# Mutating a Nanobody Against a DUF2790 Domain-Containing Protein

The target, a DUF2790 domain-containing protein from Gammaproteobacteria: MKLLKRLLPITLLLAAGCTYAQSFPEDKVRQIEQKSVEIAQKYAERTGKPVPEVQDYSYSMKLNVAKVIYQSPNIEYCGAVPMIMVFEDSNDELRSIRYRSYGECRNQR

The starting nanobody: QVQLQESGGGLVQAGGSLRLSCAASGSILSRGFMTWYRQAPGKQREWVATMTPGGGTSYASSVEGRFTLSRDNAKNTVYLQMNSLKPEDTAVYYCNLIYNGQRYWGQGTQVTVSS

Structure prediction before any mutation:
Amino acid sequence: MKLLKRLLPITLLLAAGCTYAQSFPEDKVRQIEQKSVEIAQKYAERTGKPVPEVQDYSYSMKLNVAKVIYQSPNIEYCGAVPMIMVFEDSNDELRSIRYRSYGECRNQR
Amino acid sequence: QVQLQESGGGLVQAGGSLRLSCAASGSILSRGFMTWYRQAPGKQREWVATMTPGGGTSYASSVEGRFTLSRDNAKNTVYLQMNSLKPEDTAVYYCNLIYNGQRYWGQGTQVTVSS
């Protein structure tokens, strides 16, 4: 996952009337990832499967999702929302991916 | 309340093309995974292709190079362009959405490829 934050380009505030989505809070990303790892570990133990590493989504990845075990909350946020999904693929393998969803950006007044 | 509507199925000769559509209610394609599955009679449902919220695509080996996903976010619709169709592609095609921890299914559309 690329760091989504450009902390401190306060200079972006110089674009008059421009609305910038703030970087998604780093502590929230950490909490989401920690929760996904806990859920994946418990599921792996219950099912006798290897604990998956959290992989960053890439366009070459085959996402043959058969069963969703966990999907992090898709919160309302202007811009990219860091997401994690823990799933079993069609080969019954337990996998975990880091990806992004995209929320609406509403104009500010 | 998320509703999916498939269309575009039909009868086509081998080597022909069809385009399937899956229209979703609401503006949700940038937040969910849109997936096509197919099921031939007497067989298990088979994964075909997936589109991510960011627009990334992946395909089953059996269709890669012949099938192409695209989307129109303004119409909340994902398309599956199916080229070089083979009799083995005959199935009911289902679209599926993974959104907010839930899975939603369309009703299915029949694709029949004659030799």

The site spans the target's strand residues A66 to Q71, M85, I97 and Y99 to Y102, together with neighboring loops. It offers a hydrophobic patch formed by L63, M85, I97 and Y99, backbone groups available for hydrogen bonding, and charged residues such as K62 and E104.

Residues are numbered sequentially along each chain, without an antibody numbering scheme. Each step mutates the best design so far, called the parent, and is compared with it. All structures and outcomes are computed, and none has been confirmed by experiment.

## Step 1: S58D

S58D, in CDR2, probably makes a far worse binder. The parent's serine rests against target K62 and hydrogen-bonds to the backbone of target L63, whereas the variant cannot be placed reliably. Aspartate might seem suited to a nearby lysine, but it cannot donate a hydrogen bond as serine can, which may explain the loss.

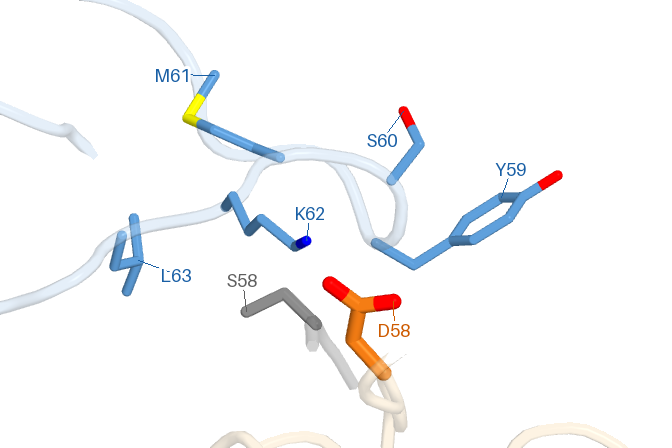
S58D beside target Y59 to L63, with the old side chain gray, the new one orange and target residues blue. Here and below, any dashes link polar atoms that lie close in one sampled model; the discussion ignores those that don't recur across predictions.

## Step 2: S30R

Against this target, the S30R variant is predicted to bind better than the parent. This CDR1 position keeps its backbone-to-backbone hydrogen bond with target Y102, while trading serine's side-chain bond for packing against that tyrosine. Neighboring binder R31 also gains hydrogen bonds to the backbone of target N74 and I75. Either effect could contribute, and S30R is carried forward.

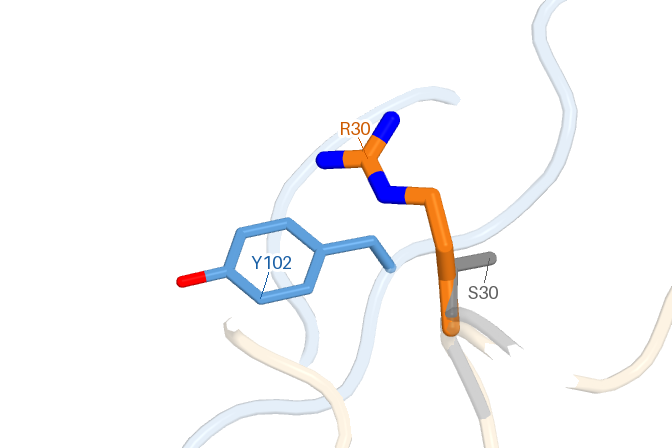
S30R beside target Y102.

## Step 3: G56R and G101L

With G56R and G101L, the binder is expected to hold the target far more loosely. In CDR2, R56 packs against target Y57, which glycine only grazes. In CDR3, L101 keeps the backbone hydrogen bond to target Q71 and adds packing with Y70 and Q71. These added contacts do not explain the decline, and both mutations are discarded.

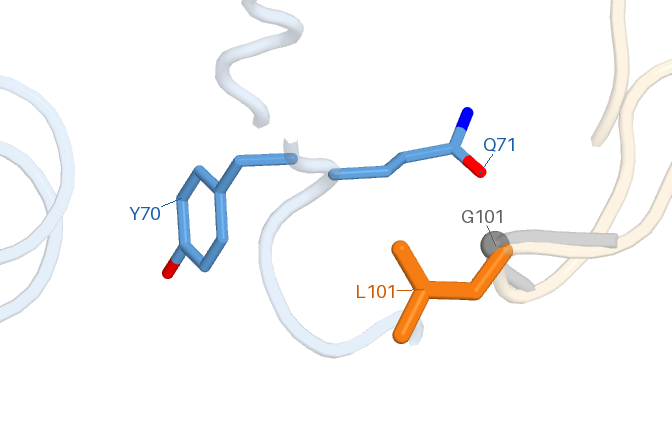
G101L beside target Y70 and Q71.

## Step 4: T50E and S58D

In this model, T50E with S58D appears to leave the binder far worse at binding. Both original CDR2 hydroxyls hydrogen-bond to the backbone of target L63, and the variant has no dependable placement. Crowding carboxylates there is plausibly costly, but S58D is already damaging alone, so the effect of T50E is unknown.

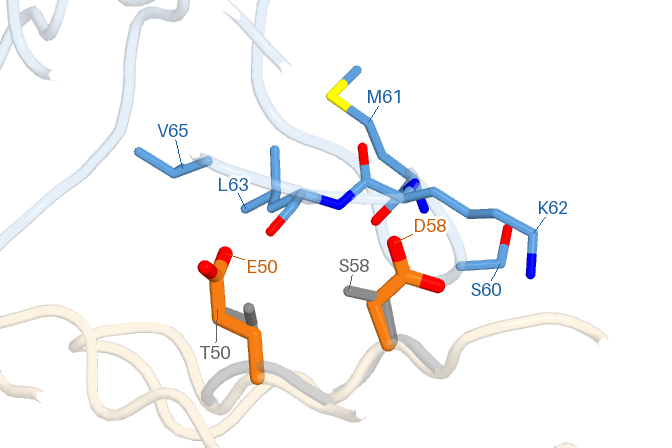
T50E and S58D laid onto the parent's pose, near target K62, L63 and V65.

## Step 5: G56M

G56M probably makes a worse binder. Methionine reaches from CDR2 to target Y57 and Y59, where glycine makes little contact, but binder R31 loses the hydrogen bond from its backbone to target N74. A side chain here may disturb the loop or shift how the nanobody sits. The parent keeps its glycine.

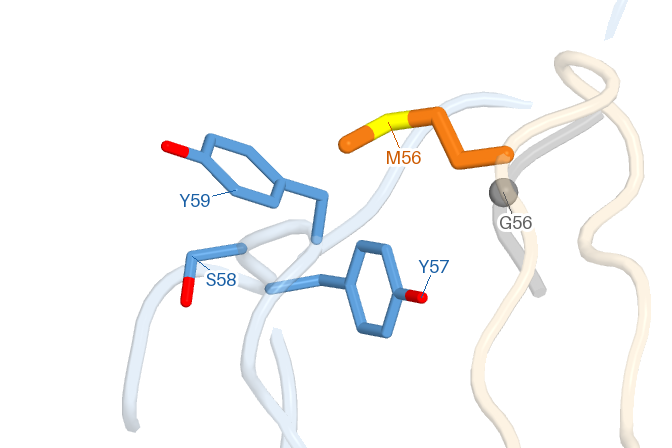
G56M beside target Y57, S58 and Y59.

## Step 6: T52S

The T52S variant is predicted to be about as good a binder as the parent. Either CDR2 residue contacts target Y57, suggesting that threonine's methyl group is dispensable. Binder F33 gains packing with target Y57, and binder R103 with target A66, while binder R31 loses hydrogen bonds to target N74 and I75. These shifts may cancel, and the parent stands.

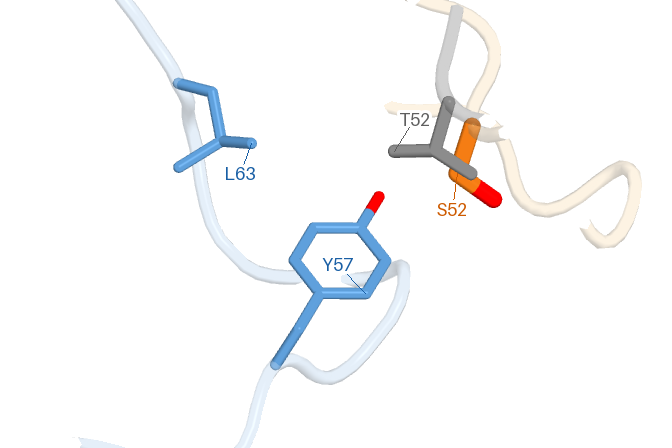
T52S beside target Y57 and L63.

## Step 7: F33L and S58A

On this binder, F33L and S58A give far looser predicted binding. The parent's F33, in CDR1, covers target L63, M85, I97 and Y99, while its S58 bonds to the target backbone at L63. The variant finds no convincing arrangement. Losing the ring, the hydroxyl or both could be responsible.

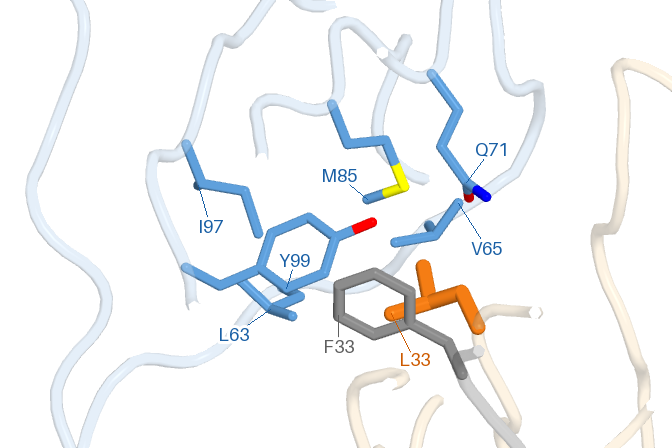
F33L among target L63, M85, I97 and Y99.

## Step 8: T57F

As modelled, T57F leaves the binder much worse at binding, with its position on the target uncertain. The original CDR2 threonine only brushes target Y57, so lost contacts offer little explanation. The bulky ring may instead disturb the binder's own loop.

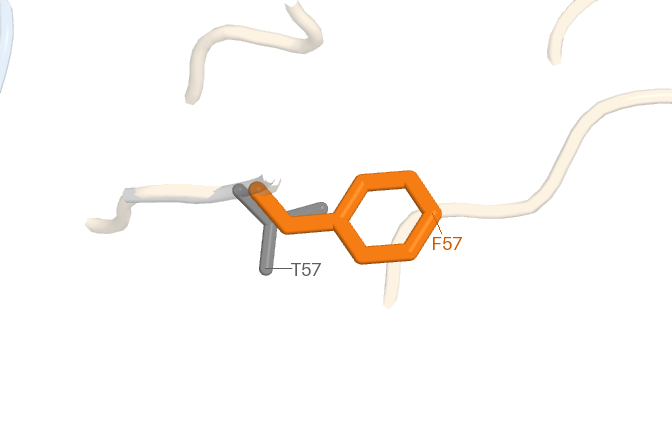
T57F, with no target residue close enough to be drawn.

## Step 9: S27I and F33K

S27I with F33K, both in CDR1, probably gives a far worse binder, and no reliable complex emerges. The parent's S27 scarcely reaches target E104, whereas its F33 lies on the hydrophobic patch. Burying lysine's charge there is a plausible cause, although the pair does not isolate it.

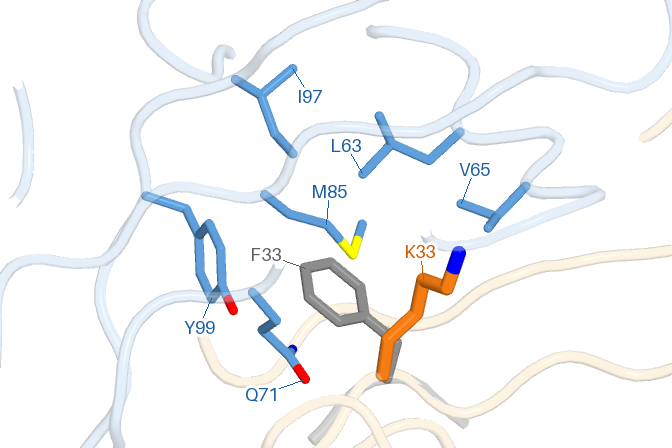
F33K laid onto the parent's pose, among target L63, M85, I97 and Y99.

## Step 10: P53R and R103K

Against this target, the variant with P53R and R103K is predicted to bind far worse. In the parent, CDR2's P53 sits against target Y99 and S101, and CDR3's R103 hydrogen-bonds to the backbone of target A66. The variant's placement is unresolved. Arginine may not fit where compact proline does, or lysine may miss the backbone bond.

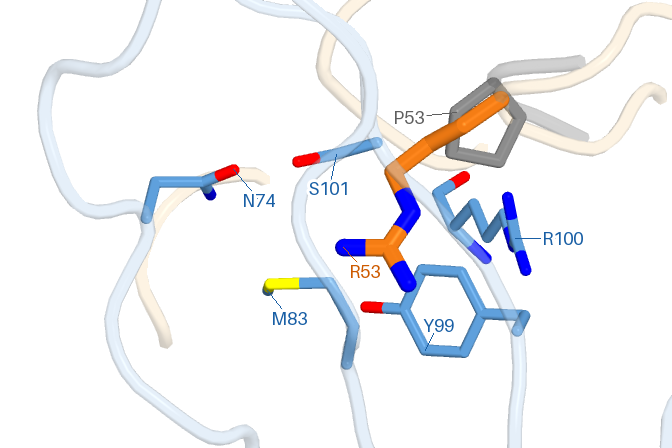
P53R laid onto the parent's pose, near target Y99, R100 and S101.

## Step 11: S27N and G101M

With S27N and G101M, the binder is expected to hold the target more tightly. Asparagine, longer than serine, packs against target E104 and hydrogen-bonds to it. Methionine keeps glycine's backbone bond to target Q71 and lays a flexible, nonpolar chain along I69, Y70 and Q71. Binder S58 also gains a bond to the backbone of target M61. Either mutation may supply the benefit, and both are carried forward.

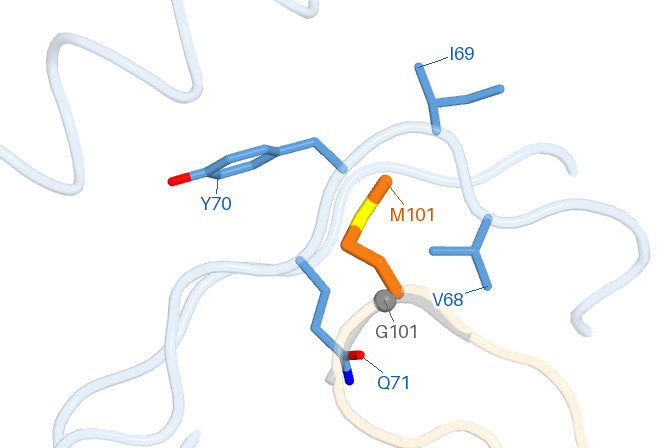
G101M beside target V68 to Q71.

## Step 12: R31L and P53R

In this model, R31L with P53R appears to weaken binding greatly, leaving no trustworthy pose. The parent's R31, in CDR1, contacts target N74 and forms a salt bridge with target E76, which leucine cannot make. P53R again replaces the proline beside target Y99, so the blame cannot be assigned.

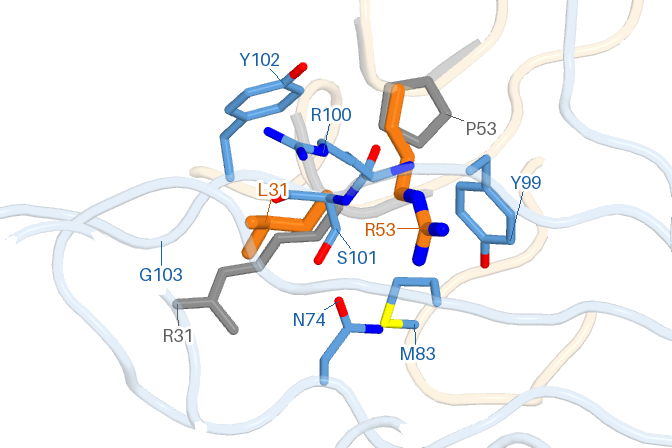
R31L and P53R laid onto the parent's pose, near target N74, Y99 and S101.

## Step 13: R31M and T57A

R31M with T57A probably makes a far worse binder, whose docking is uncertain. Methionine retains much of arginine's length but lacks the charge that pairs with target E76. Binder T57 only skims target Y57, Y59 and S60, yet step 8 suggests that this position is also sensitive. Either mutation could matter.

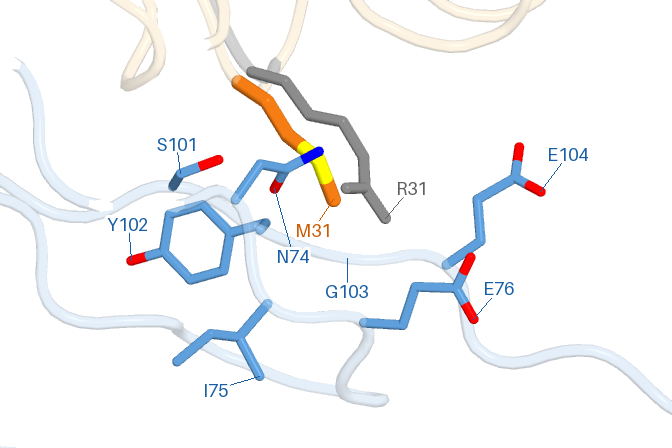
R31M near target N74, E76 and S101.

## Step 14: T52S and R103M

The variant with T52S and R103M is predicted to be a better binder than the parent. M103 trades arginine's hydrogen bond to the target backbone for packing with target V65, A66 and V68, nonpolar residues that suit methionine. S52 still contacts target Y57, now joined by binder F33. Binder Y37 and W47 lose bonds to the target backbone, and N27 loses its packing with target E104.

Because T52S alone is neutral in an earlier parent, R103M is the likelier source of the gain. Both are carried forward.

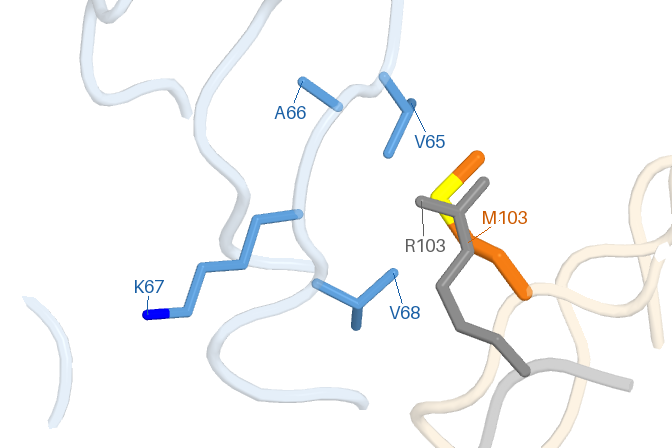
R103M beside target V65 to V68.

## Step 15: F33V

On this binder, F33V gives far looser predicted binding and no credible complex. The parent's ring spans target Y57, L63, M85, I97 and Y99. Valine is also hydrophobic, so this single mutation suggests that the patch needs phenylalanine's reach or flat aromatic shape as well.

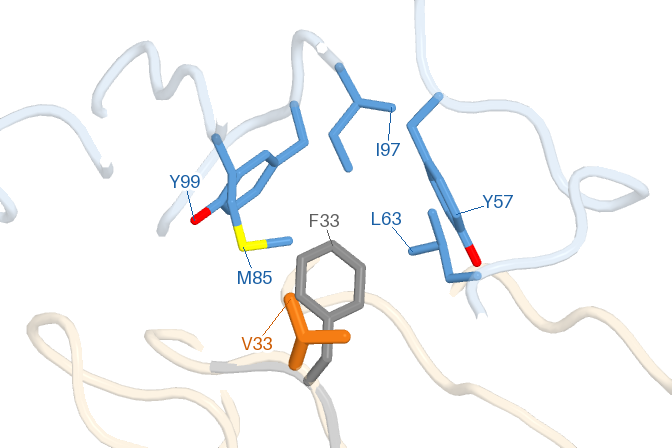
F33V among target Y57, L63, M85, I97 and Y99.

## Step 16: R30S and F33I

As modelled, R30S with F33I leaves the binder far worse at binding, without a well-defined position. R30S reverses step 2, removing the arginine that lies against target Y102. F33I offers the hydrophobic patch a smaller, branched side chain, much as F33V does. Both probably contribute.

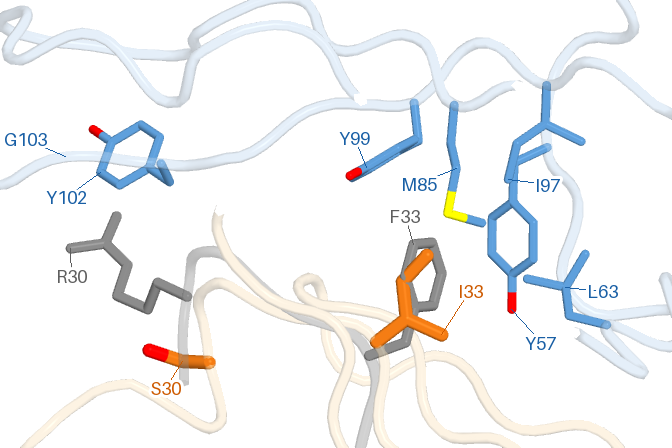
R30S and F33I near target L63, M85, I97, Y99 and Y102.

## Step 17: R31T

R31T probably makes a far worse binder. In the current parent, R31 packs against target N74 and S101 and no longer shows the salt bridge to target E76. Threonine touches the same residues, but binder N100, in CDR3, loses its hydrogen bond to target N74. Arginine may help hold that arrangement together.

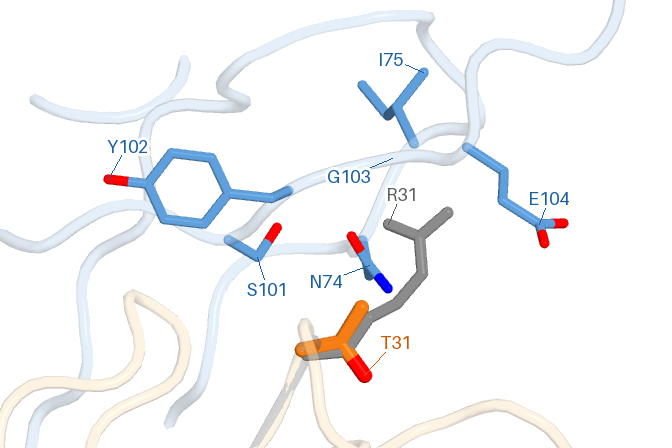
R31T near target N74, I75 and S101.

## Step 18: R31S

Against this target, the R31S variant is predicted to bind far worse than the parent. Serine hydrogen-bonds to target N74 but gives up arginine's packing with N74 and S101, and binder N100 again loses its bond to N74. A short polar contact seems a poor substitute for the long side chain.

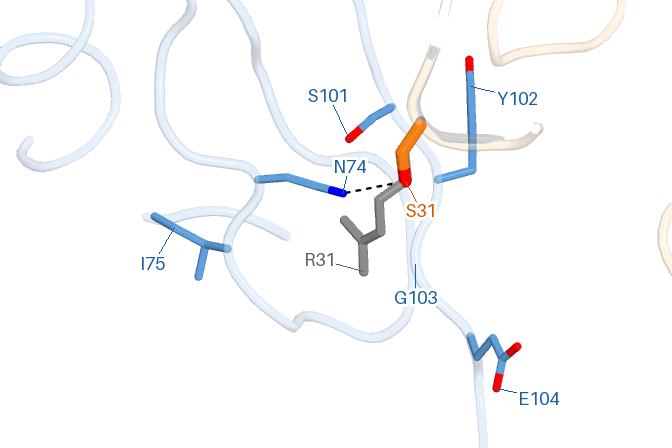
R31S near target N74, I75 and S101.

## Step 19: P53L and G56E

With P53L and G56E, the binder is expected to hold the target far more loosely. Leucine contacts target Y99 and S101 where proline contacts Y99 and Y102, and glutamate adds packing with target Y59. However, binder R30 loses its backbone pairing with target Y102, and binder N100 its bond to target N74. The larger CDR2 residues may displace the other loops, and the parent stands.

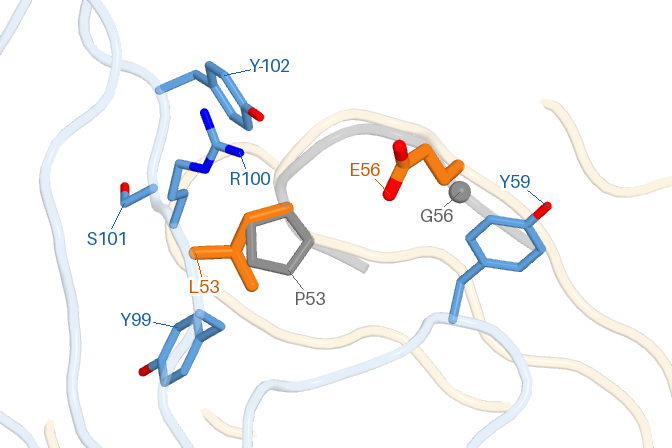
P53L and G56E near target Y59, Y99, S101 and Y102.

## What the target wants from a binder

The best design carries S27N, S30R, T52S, G101M and R103M. It is predicted to bind far better than the starting nanobody, and its interface is modelled with confidence.

Its sequence: QVQLQESGGGLVQAGGSLRLSCAASGNILRRGFMTWYRQAPGKQREWVATMSPGGGTSYASSVEGRFTLSRDNAKNTVYLQMNSLKPEDTAVYYCNLIYNMQMYWGQGTQVTVSS

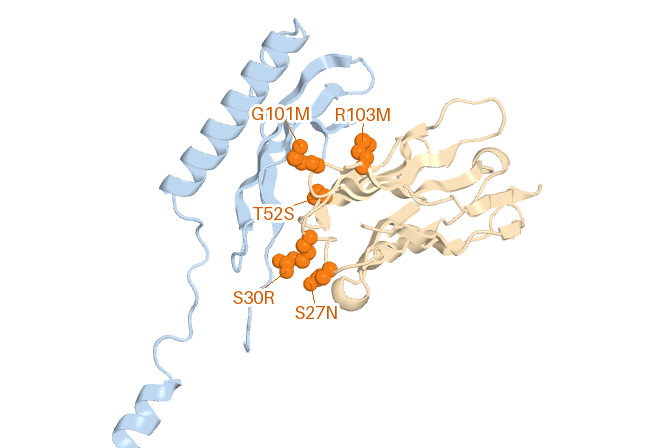
The whole final complex, with the target pale blue, the binder pale orange and side chains that differ from the start as orange spheres.

In CDR1, the predictions favor phenylalanine at binder position 33 over the hydrophobic patch, arginine at 30 against target Y102, and arginine at 31 beside target N74 and S101. In CDR3, they favor nonpolar packing along target V65 to Q71, supplied by binder I98, M101 and M103, with N100 hydrogen-bonded to target N74. Support for binder M101 is shared with N27, whose amide reaches target E104.

In CDR2, the predictions favor compact residues: serine or threonine at 52, glycine at 56, threonine at 57 and serine at 58. Proline at 53 also seems worth keeping, although it is only replaced alongside other mutations. The changes to avoid are smaller or charged residues at 33, short ones at 31, aspartate at 58 and added bulk at 56 or 57. New local contacts do not by themselves ensure better predicted binding, so each mutation must be judged across the whole interface.